The target is Transmembrane protein 256 homolog.

Target sequence: MAESRQAKLARHGRMFLRIGAVSGFAAVVLGGYGAHVLKTRTGVEHEITTFDSANKYHLIHSLALLAVPHTRKPLLTGSLMTAGIIGFCGTGYYYSMTSDATPVKLMPIGGLLLMAAWLAMAL

Starting nanobody, numbered sequentially like the target: QVQLQESGGGLVQAGGSLRLSCTTSGFTVSNYPMSWFRQAPGEEREFVGEIRPLDGYTRYADSVKGRFTISRDNAKNTFYLQMNSLKTEDTAVYYCARLNAQKGSADSPEGFDPWGQGTQVTVSS

Co-folded model of the target and the binder:
Amino acid sequence: MAESRQAKLARHGRMFLRIGAVSGFAAVVLGGYGAHVLKTRTGVEHEITTFDSANKYHLIHSLALLAVPHTRKPLLTGSLMTAGIIGFCGTGYYYSMTSDATPVKLMPIGGLLLMAAWLAMAL
Amino acid sequence: QVQLQESGGGLVQAGGSLRLSCTTSGFTVSNYPMSWFRQAPGEEREFVGEIRPLDGYTRYADSVKGRFTISRDNAKNTFYLQMNSLKTEDTAVYYCARLNAQKGSADSPEGFDPWGQGTQVTVSS
């Protein structure tokens, strides 16, 4: 039988709920690394600050993914949210952990994707 | 391959000036925190100063603050240490190094990889 529109929306919502749960777990693990390893370092305050911002956004938007099943457009909202997490939080983690600022210009793009995801959730 | 090469060292009289260069290859110098260290005979490597990626913010050890200036030329993939008002206690081998925050703190040698081979600066009285 062909999948109904309502069943498809529910399937997409459950997918992003699971993505959000796994992402939330990863965010808690990375928070432990930040608190127990990175914060003990001196002279790297910019990296620590960037890591903390990435981790905060990672946790917040992982939690936001859990709400995607309740949105009108779960595929759009969930995809924008996930791409924004990768673009913003992933880049922030990379920079803060390696001191390599090469991809830092991608962080504003990730931020725009997160903003678009919140707007999609509202519509 | 990532490489760092210092140059510009030599003999200079106290009160004089000298400019060291660190030519880099295998990475973009403006995308990493870069630092100068120095090592006098029988002593450990001492932090001299740092230039941050992107915005180019600099900071210095108290012993050289106001006398030394770090700068960078992104087109040449090179960063510099301008040393003014040199004192005999500035005599050391000067090293450039790239920070790797996973390895350690930015104010101690353990946080840095790779390193240059060093250039000797001798300040005579």
């Amino acid at each position: 039988m062909a999948e109904s529109r309502q069943a498809k929306l529910a399937r997409h919502g459950r997918m992003f709920l699971r993505i959000g749960a796994v992402s939330g777990f990863a965010a808690v693990v990375l928070g432990g690394y930040g608190a127990h390893v990175l914060k003990t370092r001196t002279g790297v305050e910019h990296e620590i600050t960037t890591f903390d911002s990435a981790n905060k956004y990672h946790l917040i938007h992982s939690l936001a993914l859990l709400a995607v099943p309740h949105t009108r457009k779960p595929l759009l909202t969930g995809s924008l949210m996930t791409a924004g997490i990768i673009g913003f939080c992933g880049t922030g983690y990379y920079y803060s952990m390696t001191s390599d600022a090469t991809p830092v210009k991608l962080m504003p793009i990730g931020g725009l994707l997160l903003m678009a995801a919140w707007l999609a959730m509202a519509l | 391959q990532v490489q760092l090469q210092e140059s510009g060292g030599g003999l200079v009289q106290a009160g004089g000036s000298l400019r060291l260069s660190c030519t880099t290859s295998g990475f973009t110098v403006s995308n990493y925190p870069m630092s100068w260290f120095r090592q006098a005979p029988g002593e450990e490597r001492e932090f001299v100063g740092e230039i941050r990626p992107l915005d180019g913010y600099t900071r210095y050890a108290d012993s050289v603050k106001g006398r030394f200036t770090i700068s960078r030329d992104n087109a040449k993939n090179t960063f510099y240490l301008q040393m003014n008002s040199l004192k005999t206690e500035d005599t050391a081998v000067y090293y450039c190094a790239r920070l790797n925050a996973q390895k350690g703190s930015a104010d101690s040698p353990e946080g840095f990889d790779p390193w240059g081979q060093g250039t000797q600066v001798t300040v005579s009285s």

Nothing here was measured in a lab: all structures and outcomes are computer predictions.

Problem. Is the CDR2 replacement E50M a downgrade from the reference (the best design so far, initially the starting nanobody)?

Solution. Yes, a large predicted downgrade. Binder Glu50 only grazes target Gly43, yet the mutant cannot be placed reliably on the target. So slight a contact does not explain the loss.

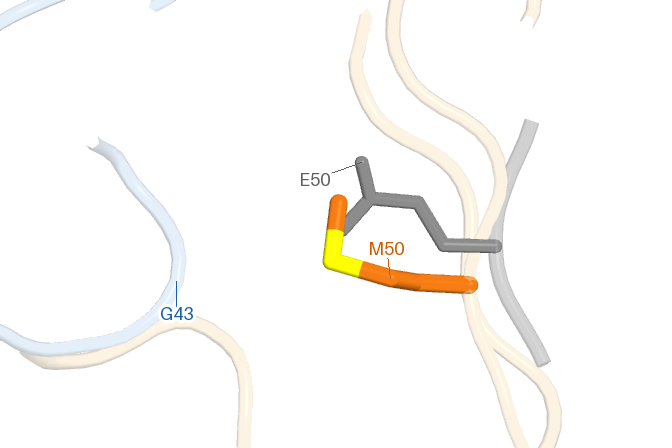
E50M near target Gly43, with the old side chain gray, the new one orange and target residues blue. Each close-up shows one of several predicted models, with close polar atoms joined by dashes; some don't hold up in repeat predictions, and the text doesn't count them.

Problem. Does the CDR3 mutant A106L, D107S hold the target more tightly?

Solution. Seemingly not; its predicted grip loosens greatly. In the reference, binder Ala106 lies against target Gly43 and makes a backbone hydrogen bond with target Thr42, to which binder Asp107 also bonds. The mutant has no dependable binding position. Leucine may crowd this closely fitted loop, but neither replacement is tested alone.

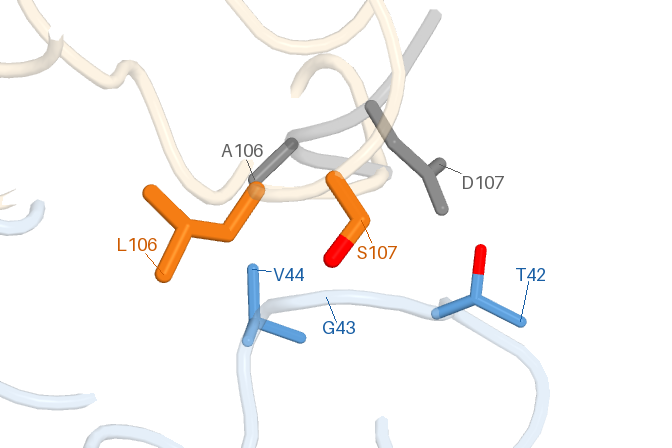
A106L and D107S with target Thr42, Gly43 and Val44.

Problem. Predict the consequence of P33H in CDR1 with Q102W in CDR3 for target engagement.

Solution. Much weaker engagement is expected. Binder Pro33 rests on target Ser99, while binder Gln102 packs against target Met97 and bonds through its backbone to Met97 and Arg41. No trustworthy complex emerges for the mutant. Either larger ring could be hard to accommodate.

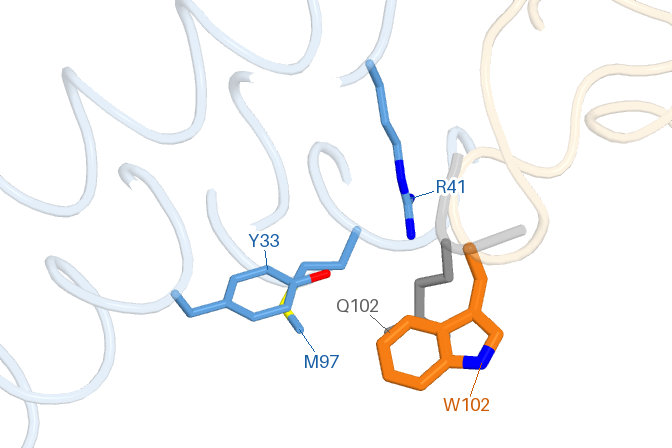
Q102W with target Tyr33, Arg41 and Met97.

Problem. If you tried P33L alone, what outcome for binding would you anticipate?

Solution. A steep predicted decline, with no reliable placement on the target. Both mutants lacking binder Pro33 fare badly, suggesting that its compact, rigid ring shapes CDR1 to fit against target Ser99.

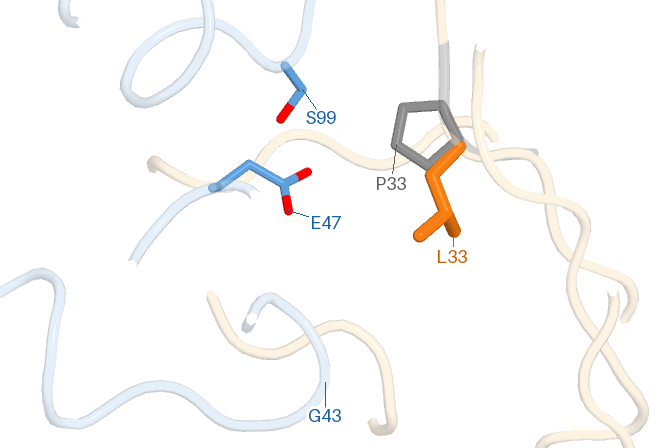
P33L with target Gly43, Glu47 and Ser99.

Problem. Should R59Q in CDR2 be considered a downgrade from the reference?

Solution. Yes, a predicted downgrade. Binder Arg59 brushes target Gly43, whereas glutamine keeps no consistent contact. Arginine's reach and positive charge may suit this stretch of the target, which includes the acidic Glu45 and Glu47.

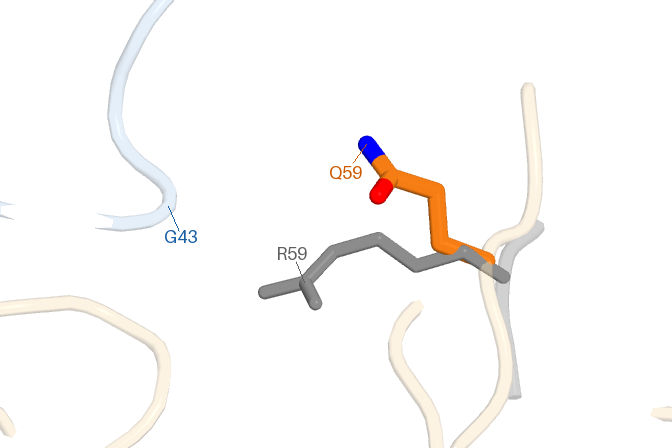
R59Q with target Gly43.

Problem. Does the Q102L mutant grip the target more firmly?

Solution. Seemingly not; its modelled grip stays similar, and the reference stands. Binder Leu102 keeps the backbone bonds to target Arg41 and Met97 and packs against Thr98 as well as Met97. Binder Arg52 also meets target His46. Backbone bonds need no glutamine amide, which may explain the tolerance.

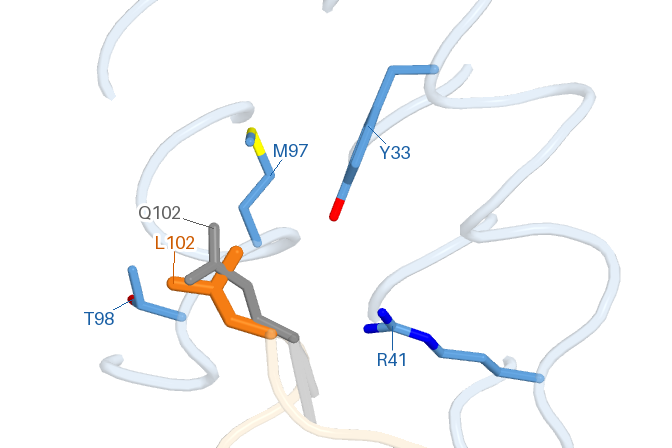
Q102L with target Tyr33, Arg41, Met97 and Thr98.

Problem. Predict how D107Y in CDR3 affects target engagement.

Solution. No real change is predicted, so the replacement is not kept. Binder Asp107's hydrogen bond to target Thr42 gives way to a ring lying against Thr42 and Gly43. Binder Arg59 gains packing and a hydrogen bond with target Gly43, plus a salt bridge to target Glu45. Gains and losses plausibly cancel.

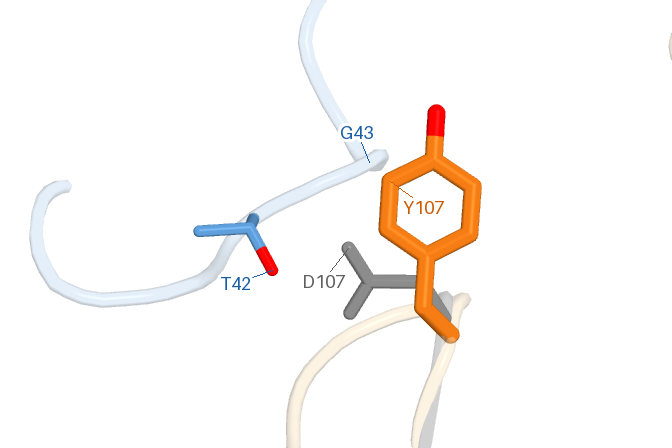
D107Y with target Thr42 and Gly43.

Problem. What would you anticipate for binding from N100T in CDR3?

Solution. A predicted decline. Binder Asn100 lightly touches target Met97, Thr98 and Ser99; threonine reaches only Thr98. Binder Ala101 loses its backbone bonds to target Arg41 and Ser99, and binder Arg52 its bond to target Tyr95, although Arg52 and binder Arg59 find new contacts. Threonine, branched close to the backbone, may distort CDR3.

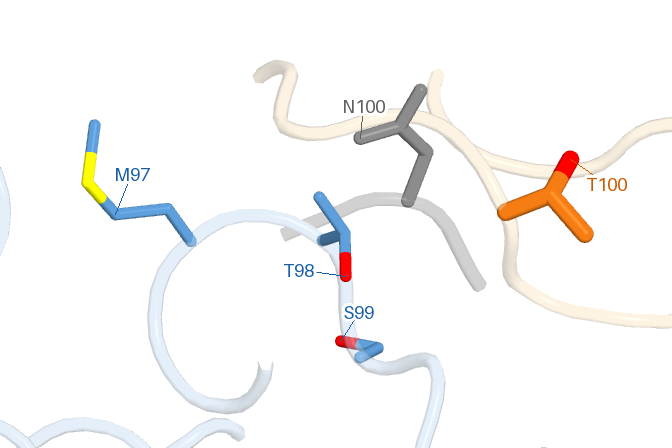
N100T with target Met97, Thr98 and Ser99.

Problem. Does G104Y in CDR3 count as a downgrade?

Solution. Yes, by prediction it does. Binder Gly104 skims target Arg41, and tyrosine adds only a faint touch on target Val44. CDR2 picks up other contacts, but binder Arg52 loses its salt bridge to target Glu47 and hydrogen bond to target Tyr95, and binder Ala101 its backbone bond to target Ser99. The added bulk may shift how the binder sits.

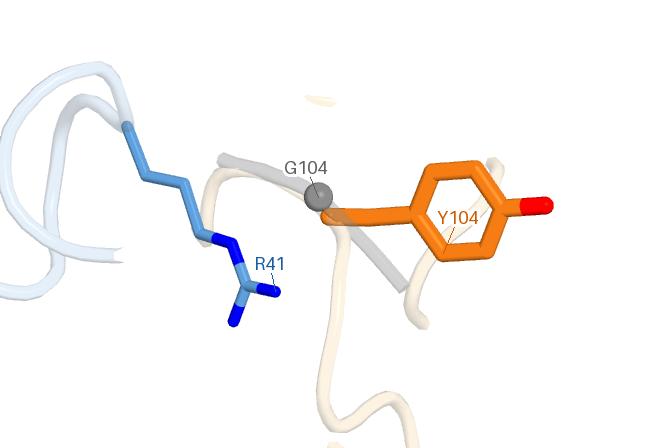
G104Y with target Arg41.

Problem. Do N31R in CDR1 and L54F in CDR2 together tighten the hold?

Solution. Apparently not; the predicted hold loosens. Binder Arg31 keeps the backbone bond to target Ala101 but loses asparagine's packing there and its hydrogen bond to target Thr102. Binder Phe54 retains leucine's contacts with target Ala101 and Val104 and adds Tyr95. The lost polar fit may outweigh the new packing, though the two effects cannot be separated.

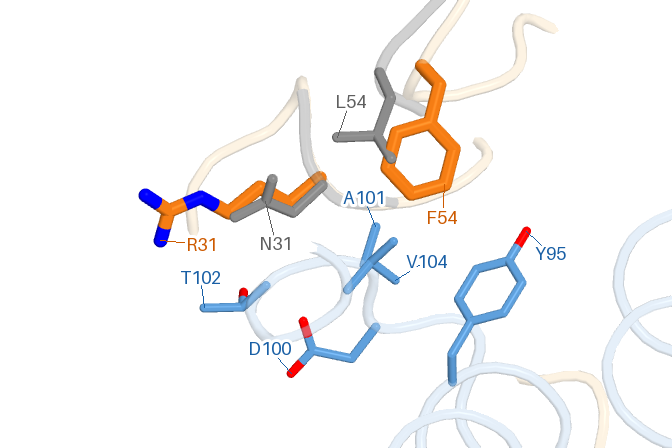
N31R and L54F with target Tyr95, Ala101, Thr102 and Val104.

Problem. Predict the consequence of A101V with Q102A, both in CDR3.

Solution. Stronger engagement is predicted, and this mutant becomes the reference. Binder Val101 preserves alanine's backbone bonds to target Arg41 and Ser99 and adds packing against Val44, Met97 and Thr98. Binder Ala102 gives up glutamine's bonds and only grazes target Arg41 and Met97. Valine's extra methyl groups plausibly fill a partly nonpolar space, but the gain belongs to the pair.

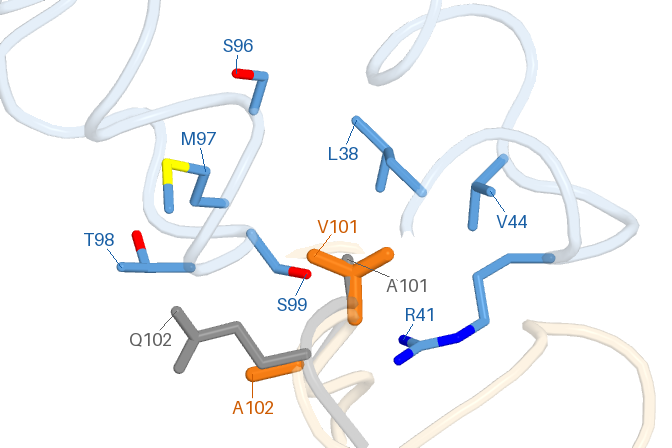
A101V and Q102A with target Arg41, Val44, Met97, Thr98 and Ser99.

Problem. If you added L99F in CDR3, what would you expect for binding?

Solution. A predicted improvement, so the reference now carries L99F, A101V and Q102A. Binder Leu99 merely skirts target Val44, Glu47 and Ser99, whereas phenylalanine settles against Val44. Binder Val101 gains packing with target Glu47, while binder Tyr32 loses it with target Ser99. The larger ring probably extends the hydrophobic patch around target Val44.

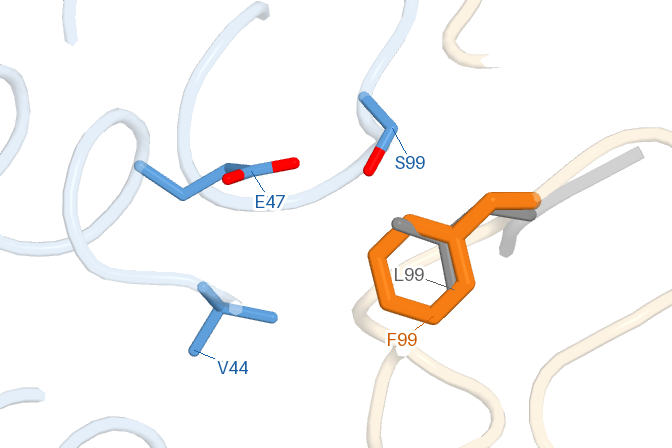
L99F with target Val44, Glu47 and Ser99.

Problem. Is V101S with A102L a downgrade from this reference?

Solution. Yes, a computed downgrade. Binder Ser101 keeps the backbone bonds and adds hydrogen bonds to target Ser96, Met97 and Ser99, but valine's packing disappears. Binder Leu102 gains backbone bonds to target Arg41 and Met97 and lies against Met97 and Thr98. Polar groups must shed water to bond, so these additions may not repay the lost nonpolar contact.

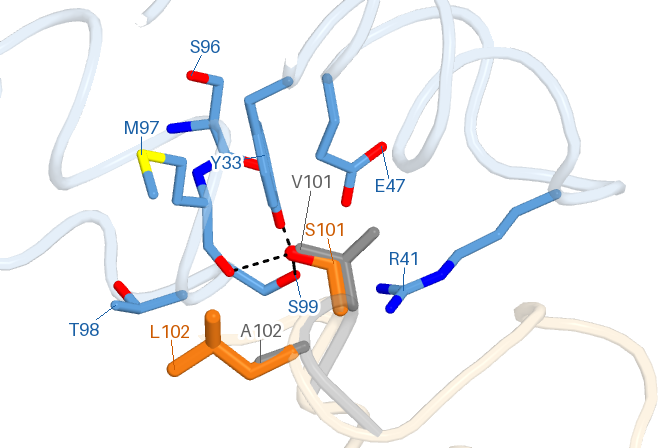
V101S and A102L with target Arg41, Ser96, Met97, Thr98 and Ser99.

Problem. Does the V101A, A102L mutant hold on more tightly?

Solution. Seemingly not; its modelled grip loosens. Binder Ala101 keeps the backbone bonds without valine's packing, and binder Leu102's contacts with target Met97 and Thr98 apparently do not compensate. Both mutants that shrink Val101 decline, although both also carry Leu102, which could share the blame.

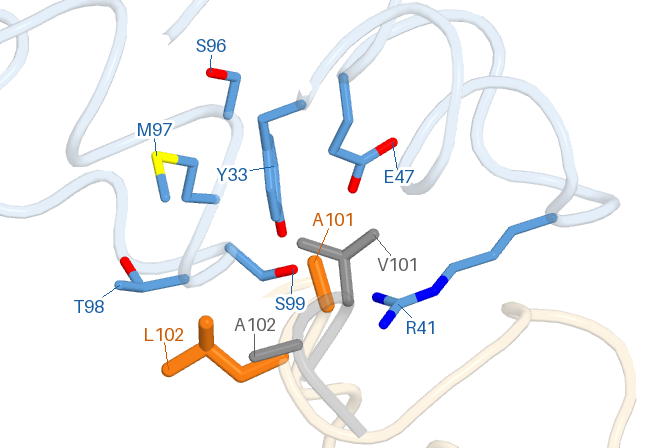
V101A and A102L with target Arg41, Glu47, Met97, Thr98 and Ser99.

Problem. Predict what Y32L in CDR1 does to engagement.

Solution. Weaker engagement is expected. Binder Tyr32 both packs against and hydrogen-bonds to target Asp100, while leucine only packs. The target's carboxylate probably benefits from tyrosine's hydroxyl, a donor that leucine lacks.

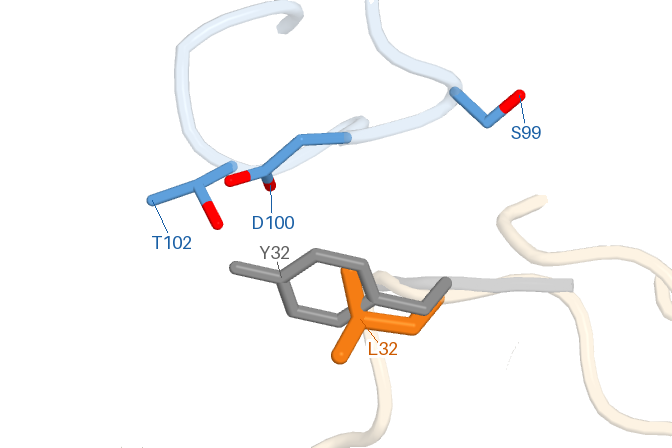
Y32L with target Ser99, Asp100 and Thr102.

Problem. If you tried G104S, what outcome would you anticipate?

Solution. A decline in predicted binding. Glycine and serine alike just brush target Arg41, so contacts offer no explanation. Since tyrosine also does worse here, CDR3 may need a backbone shape that glycine adopts most easily.

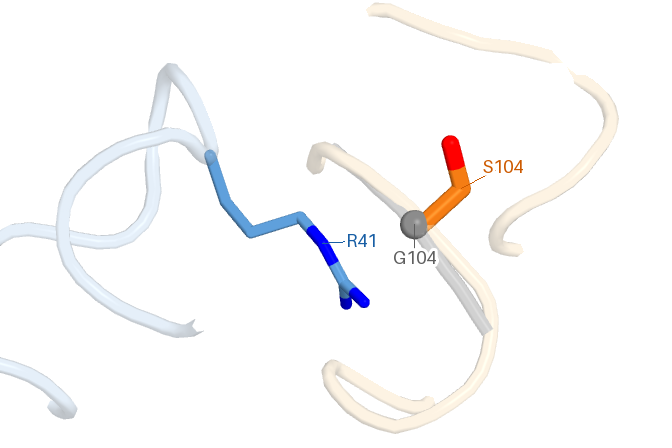
G104S with target Arg41.

Problem. Should Y32K with A102Q be considered a downgrade?

Solution. Yes, the prediction is a downgrade. Binder Lys32 stays against target Asp100 and forms a salt bridge with it. Binder Gln102 packs against target Met97 and bonds to its backbone, and binder Arg52 and Tyr57 reach target His46. Flexible lysine may be a poor substitute for tyrosine's rigid ring and hydroxyl, though A102Q could contribute.

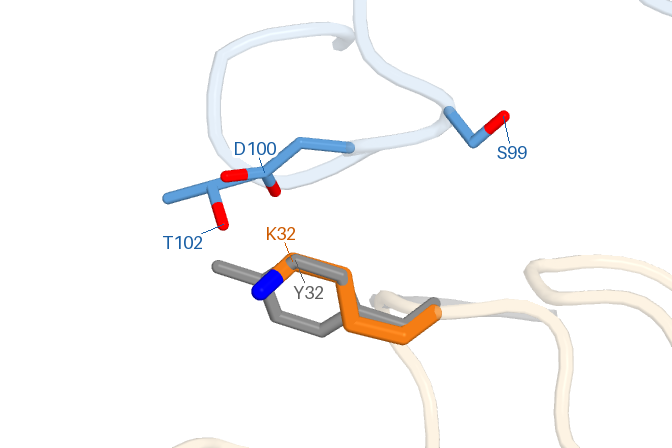
Y32K with target Ser99, Asp100 and Thr102.

Problem. Does the N31S, A102M mutant grip more tightly?

Solution. Apparently not; its predicted grip weakens. Binder Ser31 keeps the hydrogen bonds to target Ala101 and Thr102 but no longer packs against Ala101. Binder Met102 leans on target Met97, and binder Arg52 on target His46. Serine may be too small, or methionine unhelpful; neither is isolated.

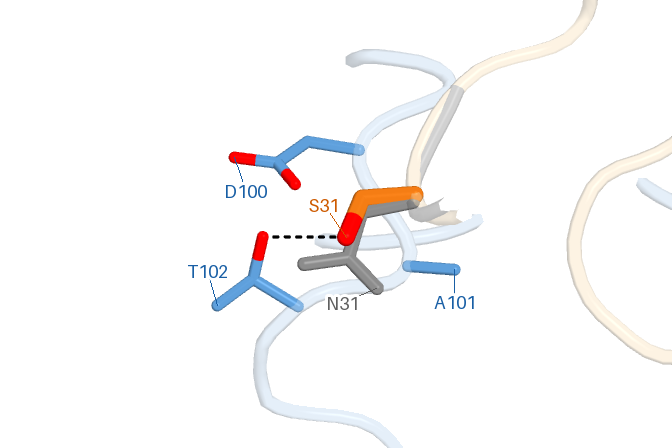
N31S with target Asp100, Ala101 and Thr102.

The best design carries L99F, A101V and Q102A, and is predicted to bind far better than the start, with a confidently modelled interface.

Final sequence: QVQLQESGGGLVQAGGSLRLSCTTSGFTVSNYPMSWFRQAPGEEREFVGEIRPLDGYTRYADSVKGRFTISRDNAKNTFYLQMNSLKTEDTAVYYCARFNVAKGSADSPEGFDPWGQGTQVTVSS

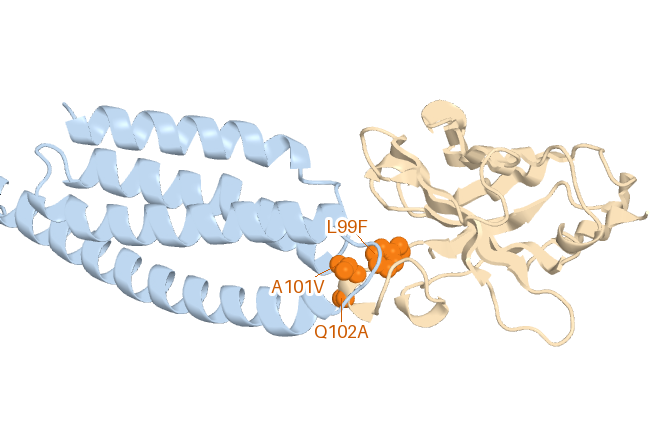
The final complex, with the target pale blue, the binder pale orange and side chains that differ from the start as orange spheres.

The predictions favor a binder that spans the target's Arg41 to Val44 and Ser99 to Thr102 loops. In CDR3, they favor aromatic Phe99 against target Val44, and nonpolar Val101, paired with small Ala102, against target Val44, Glu47, Met97 and Thr98. Binder Ser105, Ala106 and Asp107 hydrogen-bond to target Thr42, although position 107 also tolerates tyrosine.

In CDR1, they favor the amide of Asn31 at target Ala101 and Thr102, the ring and hydroxyl of Tyr32 at target Asp100, and compact Pro33 at target Ser99. In CDR2, positively charged Arg52, never varied, engages target Glu47 and Tyr95, while nonpolar Pro53 and Leu54 cover target Ala101.

They argue against disturbing binder Glu50, Arg59, Asn100 or Gly104, however light their contacts look, against larger side chains at binder Pro33 or the A106L, D107S pair, and against trading snug packing for extra polar bonds.